Biochemist: The starting design is a nanobody against a putative quinol monooxygenase from Streptomyces.

Target: MSVYVTTELKTRPEHTEQAVNKLREALPESLDHDGCEAIHLRRDQDDPTHIVSFTQWASRRDYENYLKWRTETGFMDEMDELFTDPQSITYFDTITGTTR

Nanobody: QVQLVESGGGLVQAGGSLRLSCAASGSTPLIFTMGWYRQAPGKQRELVAAITLGGSTKYADSVKGRFTISRGNAKNTVYLQMNSLSVEDTAVYYCAAATRFSFGGKFEEKNFDYWGQGTQVTVSS

This is the structural model for those sequences.
């Protein structure tokens, strides 16, 4: 059963577009990582510096392996200047879903 | 859970060197940052040095040029090489690990969620 992971990010205001562009550029490689099923990067309508990544993974371990890889390659350190506040990562099981 | 075990503390004469080691074990969430804090009697705990999984480092101004932090090949071990020690370096040194990812605050104390029991470093004149 897929695991859903949200990552809440807060950009420094002066770096918001740079941060979004770097995240956008990273998405294809993230989607190719083992176990990644979907990625949606979304912006809070009321706060343009609040970005949320909504992701779907085959397992939590797959997401954690991906996160380790991004950290070990230095991607997280290079992104550090663009964000403020600690990121919040939340893991969800699905209770139910309905789609039109 | 992560368990942190420090080693390498002890008594050393001023001008001498020590190497501290810390190993993380147990059920292992990913460890993003490892570091060393110290607390001298009557003082607040302060960051000495920290290193991320990606290799970024931070040092307290008082130890720059004398101390070097490094992370082992498995990346769940951290080392602190302490050179040119002075009596002001006398403290209990704590290993700390951050298992929650944090931008902008990756070296802030509140983000370190696992702590060792500490190892005493005593520098005599």
């Amino acid at each position: 059963m897929s695991v859903y992971v949200t990552t809440e990010l807060k950009t420094r205001p002066e770096h918001t577009e740079q941060a979004v562009n770097k995240l956008r550029e990273a998405l294809p490689e993230s989607l190719d990582h083992d176990g990644c099923e979907a990625i949606h990067l979304r912006r809070d309508q009321d706060d343009p510096t609040h970005i949320v990544s909504f992701t779907q993974w085959a397992s939590r371990r797959d997401y954690e392996n991906y996160l380790k890889w991004r950290t070990e390659t230095g991607f997280m350190d290079e992104m550090d200047e663009l964000f403020t506040d600690p990121q919040s990562i939340t893991y969800f099981d699905t209770i139910t879903g309905t789609t039109r | 859970q992560v368990q942190l075990v420090e080693s390498g503390g002890g008594l050393v004469q001023a001008g001498g060197s020590l190497r501290l080691s810390c190993a993380a074990s147990g059920s292992t969430p990913l460890i993003f940052t490892m570091g060393w804090y110290r607390q001298a009697p009557g003082k607040q705990r302060e960051l000495v040095a920290a290193i991320t999984l990606g290799g970024s480092t931070k040092y307290a101004d008082s130890v720059k040029g004398r101390f070097t932090i490094s992370r082992g090949n498995a990346k769940n071990t951290v080392y602190l090489q302490m050179n040119s020690l002075s009596v002001e370096d006398t403290a209990v040194y704590y290993c700390a690990a951050a298992t929650r990812f944090s931008f902008g605050g990756k070296f802030e104390e509140k983000n370190f969620d696992y702590w060792g029991q500490g190892t005493q470093v005593t520098v005599s004149s």

How does it sit?

Structural biologist: It has no reliable placement. All structures here are computed, and each effect reflects a prediction model's interface score, not a measurement. Numbering is sequential along each chain, without an antibody scheme.

Biochemist: What comes of the nanobody mutations Gly54→His in CDR2 and Phe101→Trp in CDR3?

Structural biologist: Neither original residue has dependable contacts. Predicted affinity increases, making this the working design. His54 touches target Thr73 and Gly74 and hydrogen-bonds to the backbone of Glu72 and Gly74. Trp101 lies against target Met76 and Asp77, with a backbone hydrogen bond to Gln87. This step cannot separate their contributions.

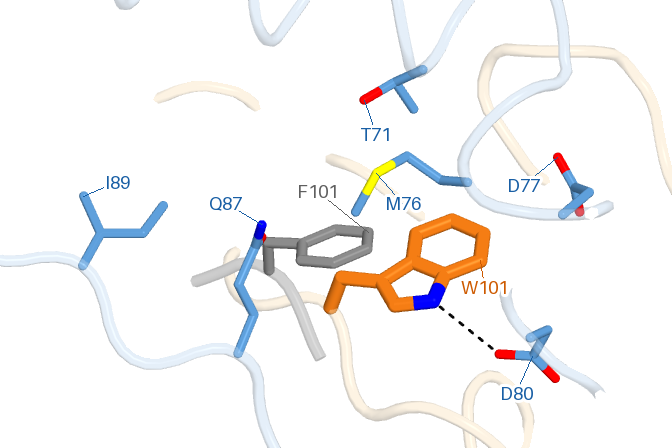
Phe101→Trp, with the old side chain gray, the new one orange, and target residues including Met76, Asp77 and Gln87 blue. In every panel, a dashed line is a polar contact in that particular model; only those that persist from model to model count as bonds in the text.

Biochemist: And Phe32→Val in CDR1?

Structural biologist: Phe32 rests on target Leu67 and Thr71. Predicted binding is weaker, so phenylalanine stays. The placement becomes uncertain, perhaps because valine cannot reach that helix.

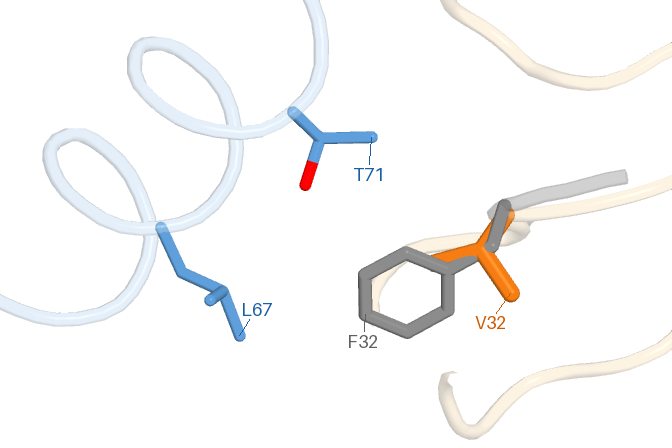
Phe32→Val beside target Leu67 and Thr71.

Biochemist: What about Phe103→Leu in CDR3?

Structural biologist: Phe103 nestles among target Leu9, Met76, Met79, Asp80, Phe83, Thr84 and Gln87. Predicted affinity decreases sharply, and no reliable arrangement remains. Leucine is hydrophobic too, but probably fills this largely nonpolar pocket less well than a ring.

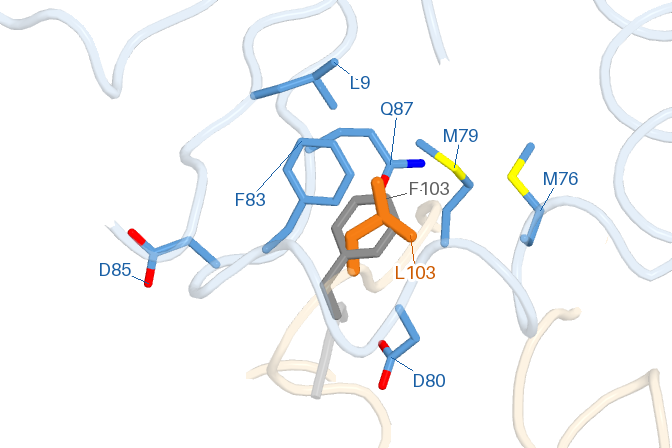
Phe103→Leu among target Leu9, Met76, Met79 and Phe83.

Biochemist: Suppose Phe103→Leu comes with Gly104→Tyr and Lys106→Asn?

Structural biologist: Beside Phe103's pocket, Gly104's backbone hydrogen-bonds to target Asp80, and Lys106 forms a salt bridge with target Asp77. Predicted binding is greatly reduced, with no settled placement. Leu103 alone could account for that, so the other mutations cannot be judged.

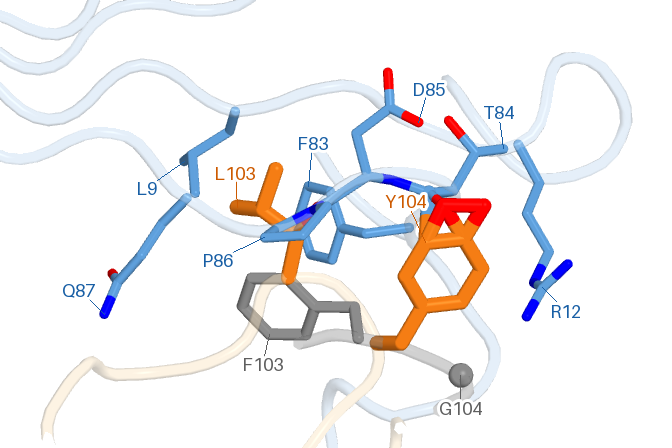
Phe103→Leu and Gly104→Tyr near target Phe83, Thr84 and Asp85.

Biochemist: What does reverting with His54→Gly do?

Structural biologist: It removes the histidine contacting target Glu72, Thr73 and Gly74. Predicted binding is improved, and the reversion is kept. Gly54 makes a backbone hydrogen bond with target Thr71, while nanobody Thr52 and Gly104 gain hydrogen bonds to target Asp77 and Asp80, respectively. Glycine may let the loop settle closer. Only Trp101 now differs from the start, which isolates its benefit.

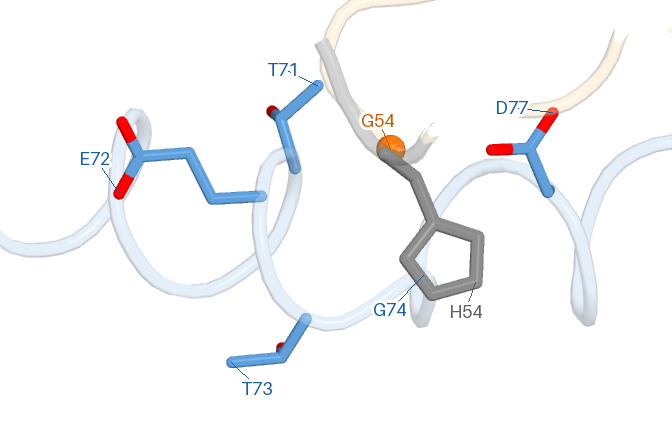
His54→Gly near target Thr71, Glu72 and Gly74.

Biochemist: And next door, Leu53→Asp?

Structural biologist: Leu53 leans on target Thr71 and Glu72. The variant is inferior by the score. Aspartate keeps both contacts and adds a salt bridge to target Lys68, but repulsion from nearby Glu72 may outweigh that.

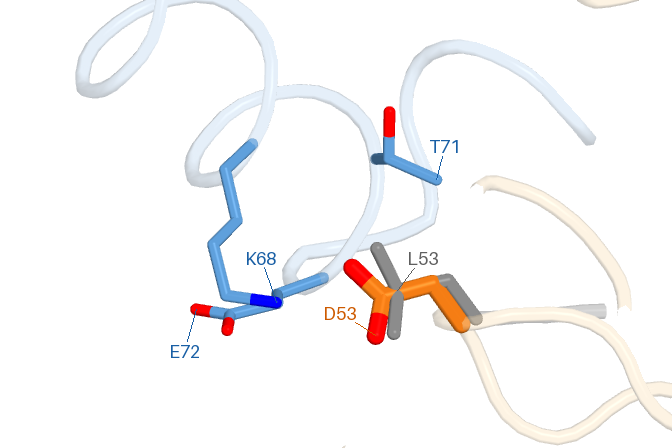
Leu53→Asp beside target Lys68, Thr71 and Glu72.

Biochemist: How does Phe32→Arg fare?

Structural biologist: Replacing the ring on target Leu67 and Thr71 is predicted to weaken binding. Arginine touches only Leu67, while nanobody Trp101 loses packing against target Asp80, and Phe103 its backbone bond to target Asp85. Together with valine, this suggests the patch prefers a broad, nonpolar side chain.

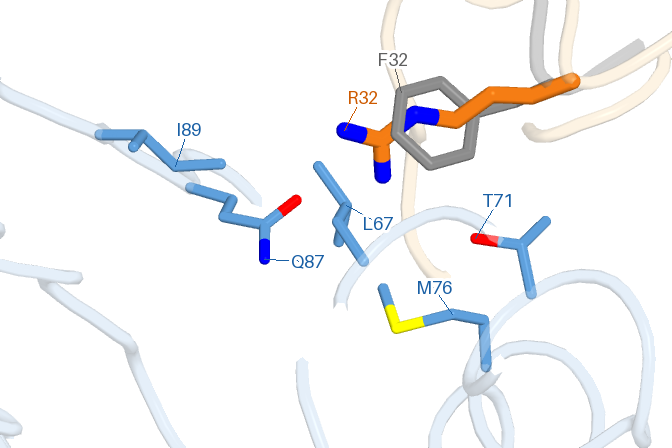
Phe32→Arg near target Leu67 and Thr71.

Biochemist: What about Ser102→His in CDR3?

Structural biologist: Ser102 only grazes target Asp80, Asp85 and Pro86. Predicted binding is essentially unchanged, so serine stays. Histidine brushes Asp80, with which nanobody Lys106 gains a salt bridge, but hydrogen bonds to target Asp77 and Asp85 disappear. These changes may cancel.

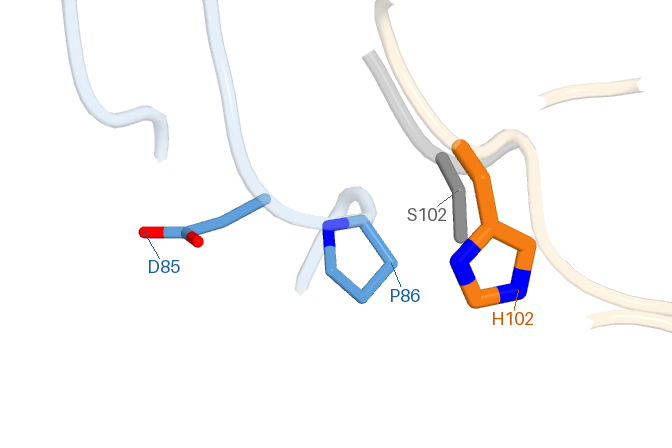
Ser102→His beside target Asp85 and Pro86.

Biochemist: And Leu30→Ile in CDR1?

Structural biologist: Leu30 sits against target Leu67 and Lys68. Predicted binding is stronger, and Ile30 joins the working design. It keeps those contacts and adds target Glu64, so its branching probably suits the helix surface better.

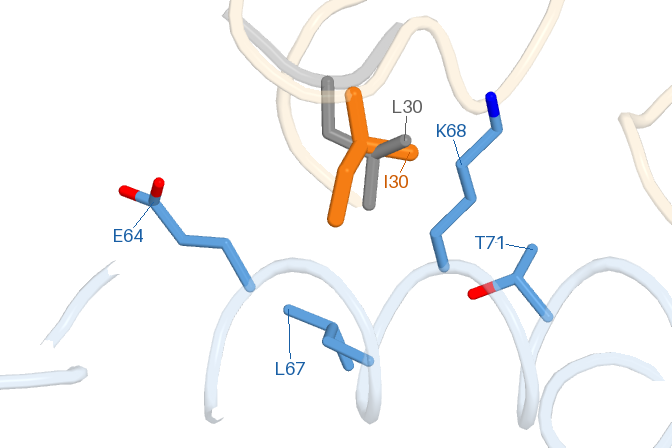
Leu30→Ile beside target Glu64, Leu67 and Lys68.

Biochemist: What happens with Phe32→Arg, Thr52→Val and Ser56→Asp together?

Structural biologist: Phe32 covers target Leu67 and Thr71, while Thr52 and Ser56 in CDR2 both hydrogen-bond to target Asp77. Predicted affinity decreases steeply, and the placement is unresolved. Beyond the already unfavorable arginine, valine removes a hydroxyl and aspartate may repel Asp77, though their shares are unknown.

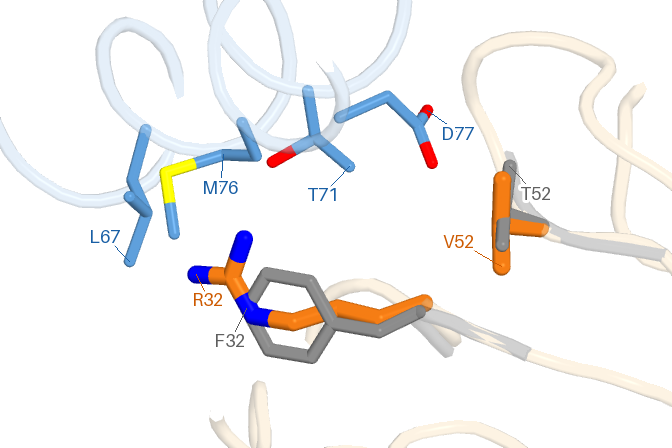
Phe32→Arg and Thr52→Val, overlaid on the earlier design's pose, near target Leu67, Thr71 and Asp77.

Biochemist: And Ser56→Arg, Ser102→Asn and Lys106→Asn?

Structural biologist: Ser56 hydrogen-bonds to target Asp77, and Ser102 now to target Asp85. Lys106 pairs with Asp77 and touches Asp80. The combination is superior by the score and is carried forward. Arg56 forms salt bridges with target Asp77 and Asp80, Asn102 rests on target Pro86, and Asn106 hydrogen-bonds to Asp80. The acidic helix plausibly suits this arrangement, but no single mutation can take the credit.

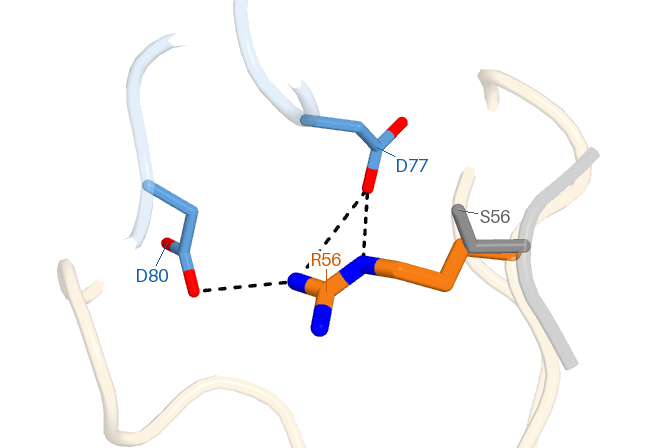
Ser56→Arg beside target Asp77 and Asp80.

Biochemist: What follows from Trp101→Arg with Phe103→Asn?

Structural biologist: Trp101 spans target Thr71, Met76, Asp77 and Asp80, and Phe103 occupies its pocket. Predicted binding is far weaker, without a trustworthy placement. Swapping both rings for polar groups probably strips out the interface's hydrophobic core.

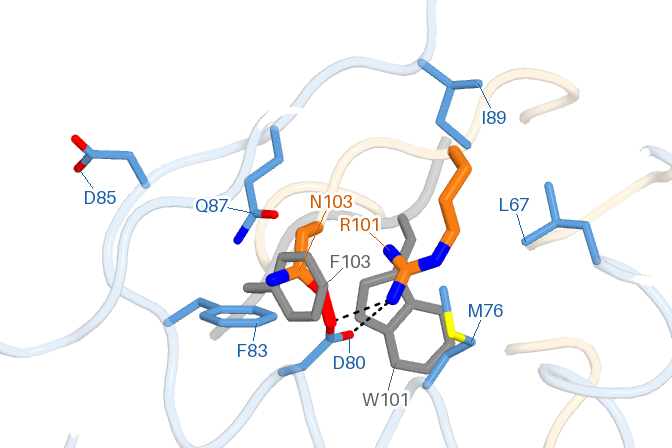
Trp101→Arg and Phe103→Asn near target Met76, Asp80 and Phe83.

Biochemist: How about Leu53→Val with Phe103→His?

Structural biologist: Leu53 touches target Thr71 and Glu72, and Phe103 reaches target Leu9 and Met76 in the pocket. This step is predicted to weaken binding greatly. Valine loses Glu72. Histidine hydrogen-bonds to target Asp80 but loses Leu9, Met76 and Gln87, and some contacts elsewhere with Asp77 and Asp80 vanish. A smaller, polar ring seems a poor fit, although valine may contribute.

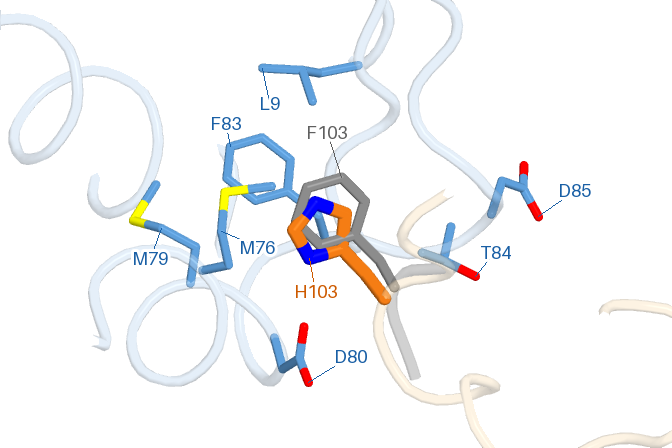
Phe103→His among target Leu9, Met76, Asp80 and Phe83.

Biochemist: And Ile30→Val?

Structural biologist: Ile30 contacts target Glu64, Leu67 and Lys68. Predicted affinity decreases. Valine, one carbon smaller, misses Leu67, which likely explains the loss.

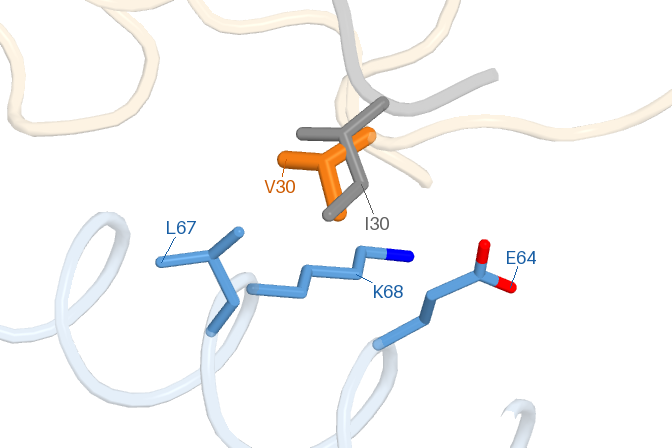
Ile30→Val beside target Glu64, Leu67 and Lys68.

Biochemist: What do Phe103→Tyr and Gly104→Asp do?

Structural biologist: Phe103 fills the pocket, and Gly104's backbone bonds to target Asp80. The pair is far inferior by the score and cannot be placed reliably. The added hydroxyl may crowd the pocket, or aspartate may repel Asp80 or strain the loop.

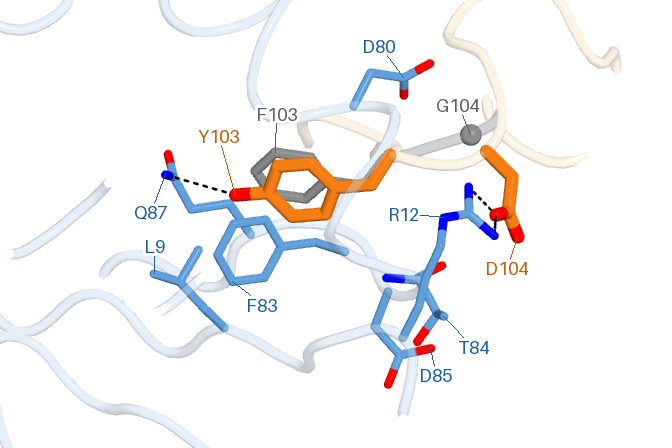
Phe103→Tyr and Gly104→Asp near target Leu9, Asp80 and Asp85.

Biochemist: And Asn102→Pro?

Structural biologist: Asn102 lies against target Pro86. Predicted binding is sharply reduced. Proline only skims target Asp85 and Pro86, nanobody Phe103 loses its backbone bond to Asp85, and CDR2 loses contacts with target Asp77. Since serine, histidine and asparagine are tolerated, proline's constrained backbone is the likely cause.

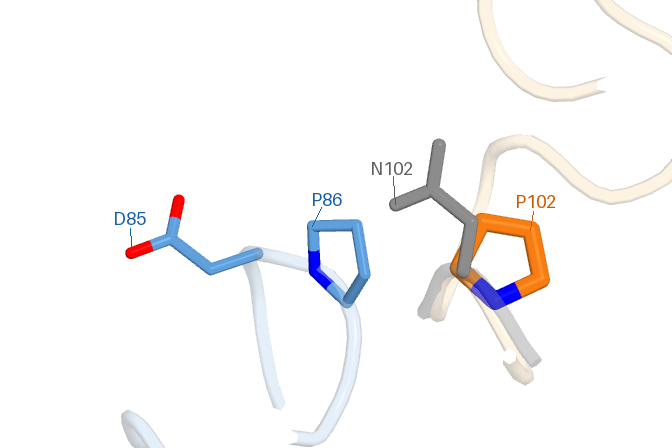
Asn102→Pro beside target Asp85 and Pro86.

Biochemist: What about Leu53→Lys, Arg100→Glu and Asn102→Asp?

Structural biologist: Leu53 meets target Thr71 and Glu72, while Arg100 and Asn102 touch target Pro86. Predicted binding is much weaker, leaving the placement uncertain. New negative charges near target Asp85 may be responsible, but lysine's effect cannot be separated.

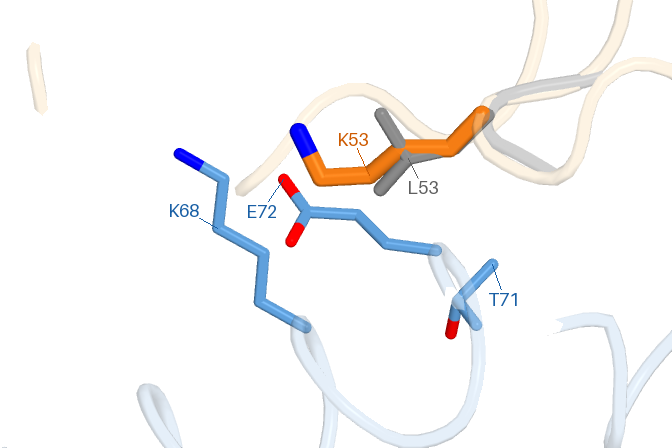
Leu53→Lys, overlaid on the earlier design's pose, near target Lys68, Thr71 and Glu72.

Biochemist: And Arg56→Asn?

Structural biologist: Arg56 bridges target Asp77 and Asp80. Predicted binding is about the same, and arginine stays. Asparagine makes only glancing contact with Asp77, so those salt bridges appear to add little.

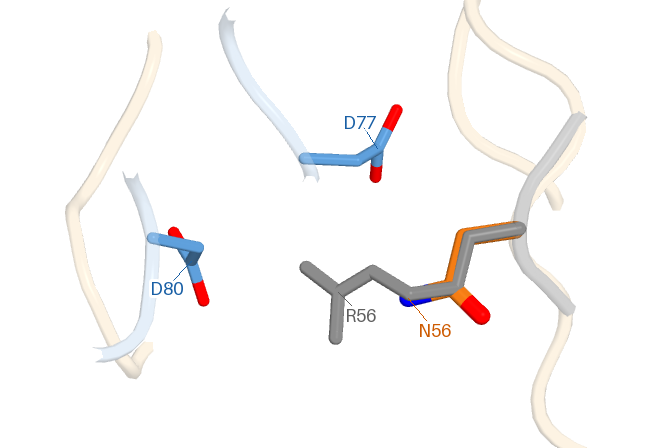
Arg56→Asn beside target Asp77 and Asp80.

Biochemist: Which design is best overall?

Structural biologist: The one carrying Leu30→Ile, Ser56→Arg, Phe101→Trp, Ser102→Asn and Lys106→Asn. Its predicted binding is far stronger than the start's, and its interface is modelled with confidence.

Final design: QVQLVESGGGLVQAGGSLRLSCAASGSTPIIFTMGWYRQAPGKQRELVAAITLGGRTKYADSVKGRFTISRGNAKNTVYLQMNSLSVEDTAVYYCAAATRWNFGGNFEEKNFDYWGQGTQVTVSS

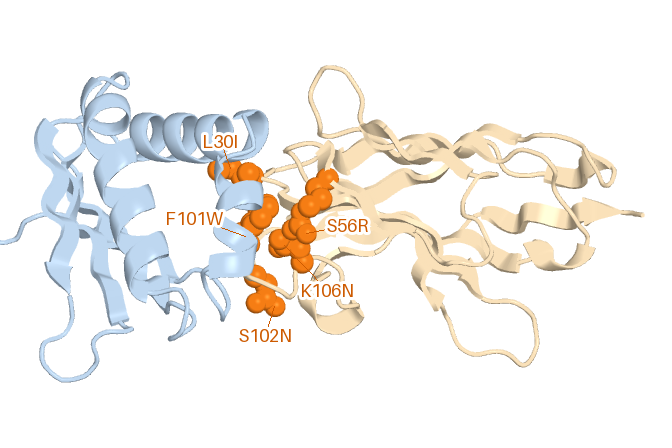
The final complex, with the target pale blue, the nanobody pale orange, and side chains differing from the start as orange spheres.

Biochemist: So what does this target want from a binder?

Structural biologist: The predictions favor two aromatic anchors in CDR3: Trp101 against target Met76 and Asp77, and Phe103 in the pocket lined by target Leu9, Met76, Met79 and Phe83. Backbone hydrogen bonds from this loop to target Asp80, Asp85 and Gln87 accompany them. Along the target's helix from Glu64 to Glu72, they favor sizeable nonpolar side chains, namely the binder's Ile30, Phe32 and Leu53. Facing target Asp77 and Asp80, hydrogen-bond donors at binder positions 52, 56 and 106 fit, with no clear need for positive charge. They disfavor smaller side chains at binder positions 30, 32 and 103, arginine at 32, aspartate at 53 and proline at 102. Combined mutations also suggest, less firmly, keeping Gly104 and avoiding new negative charges near the target's aspartates.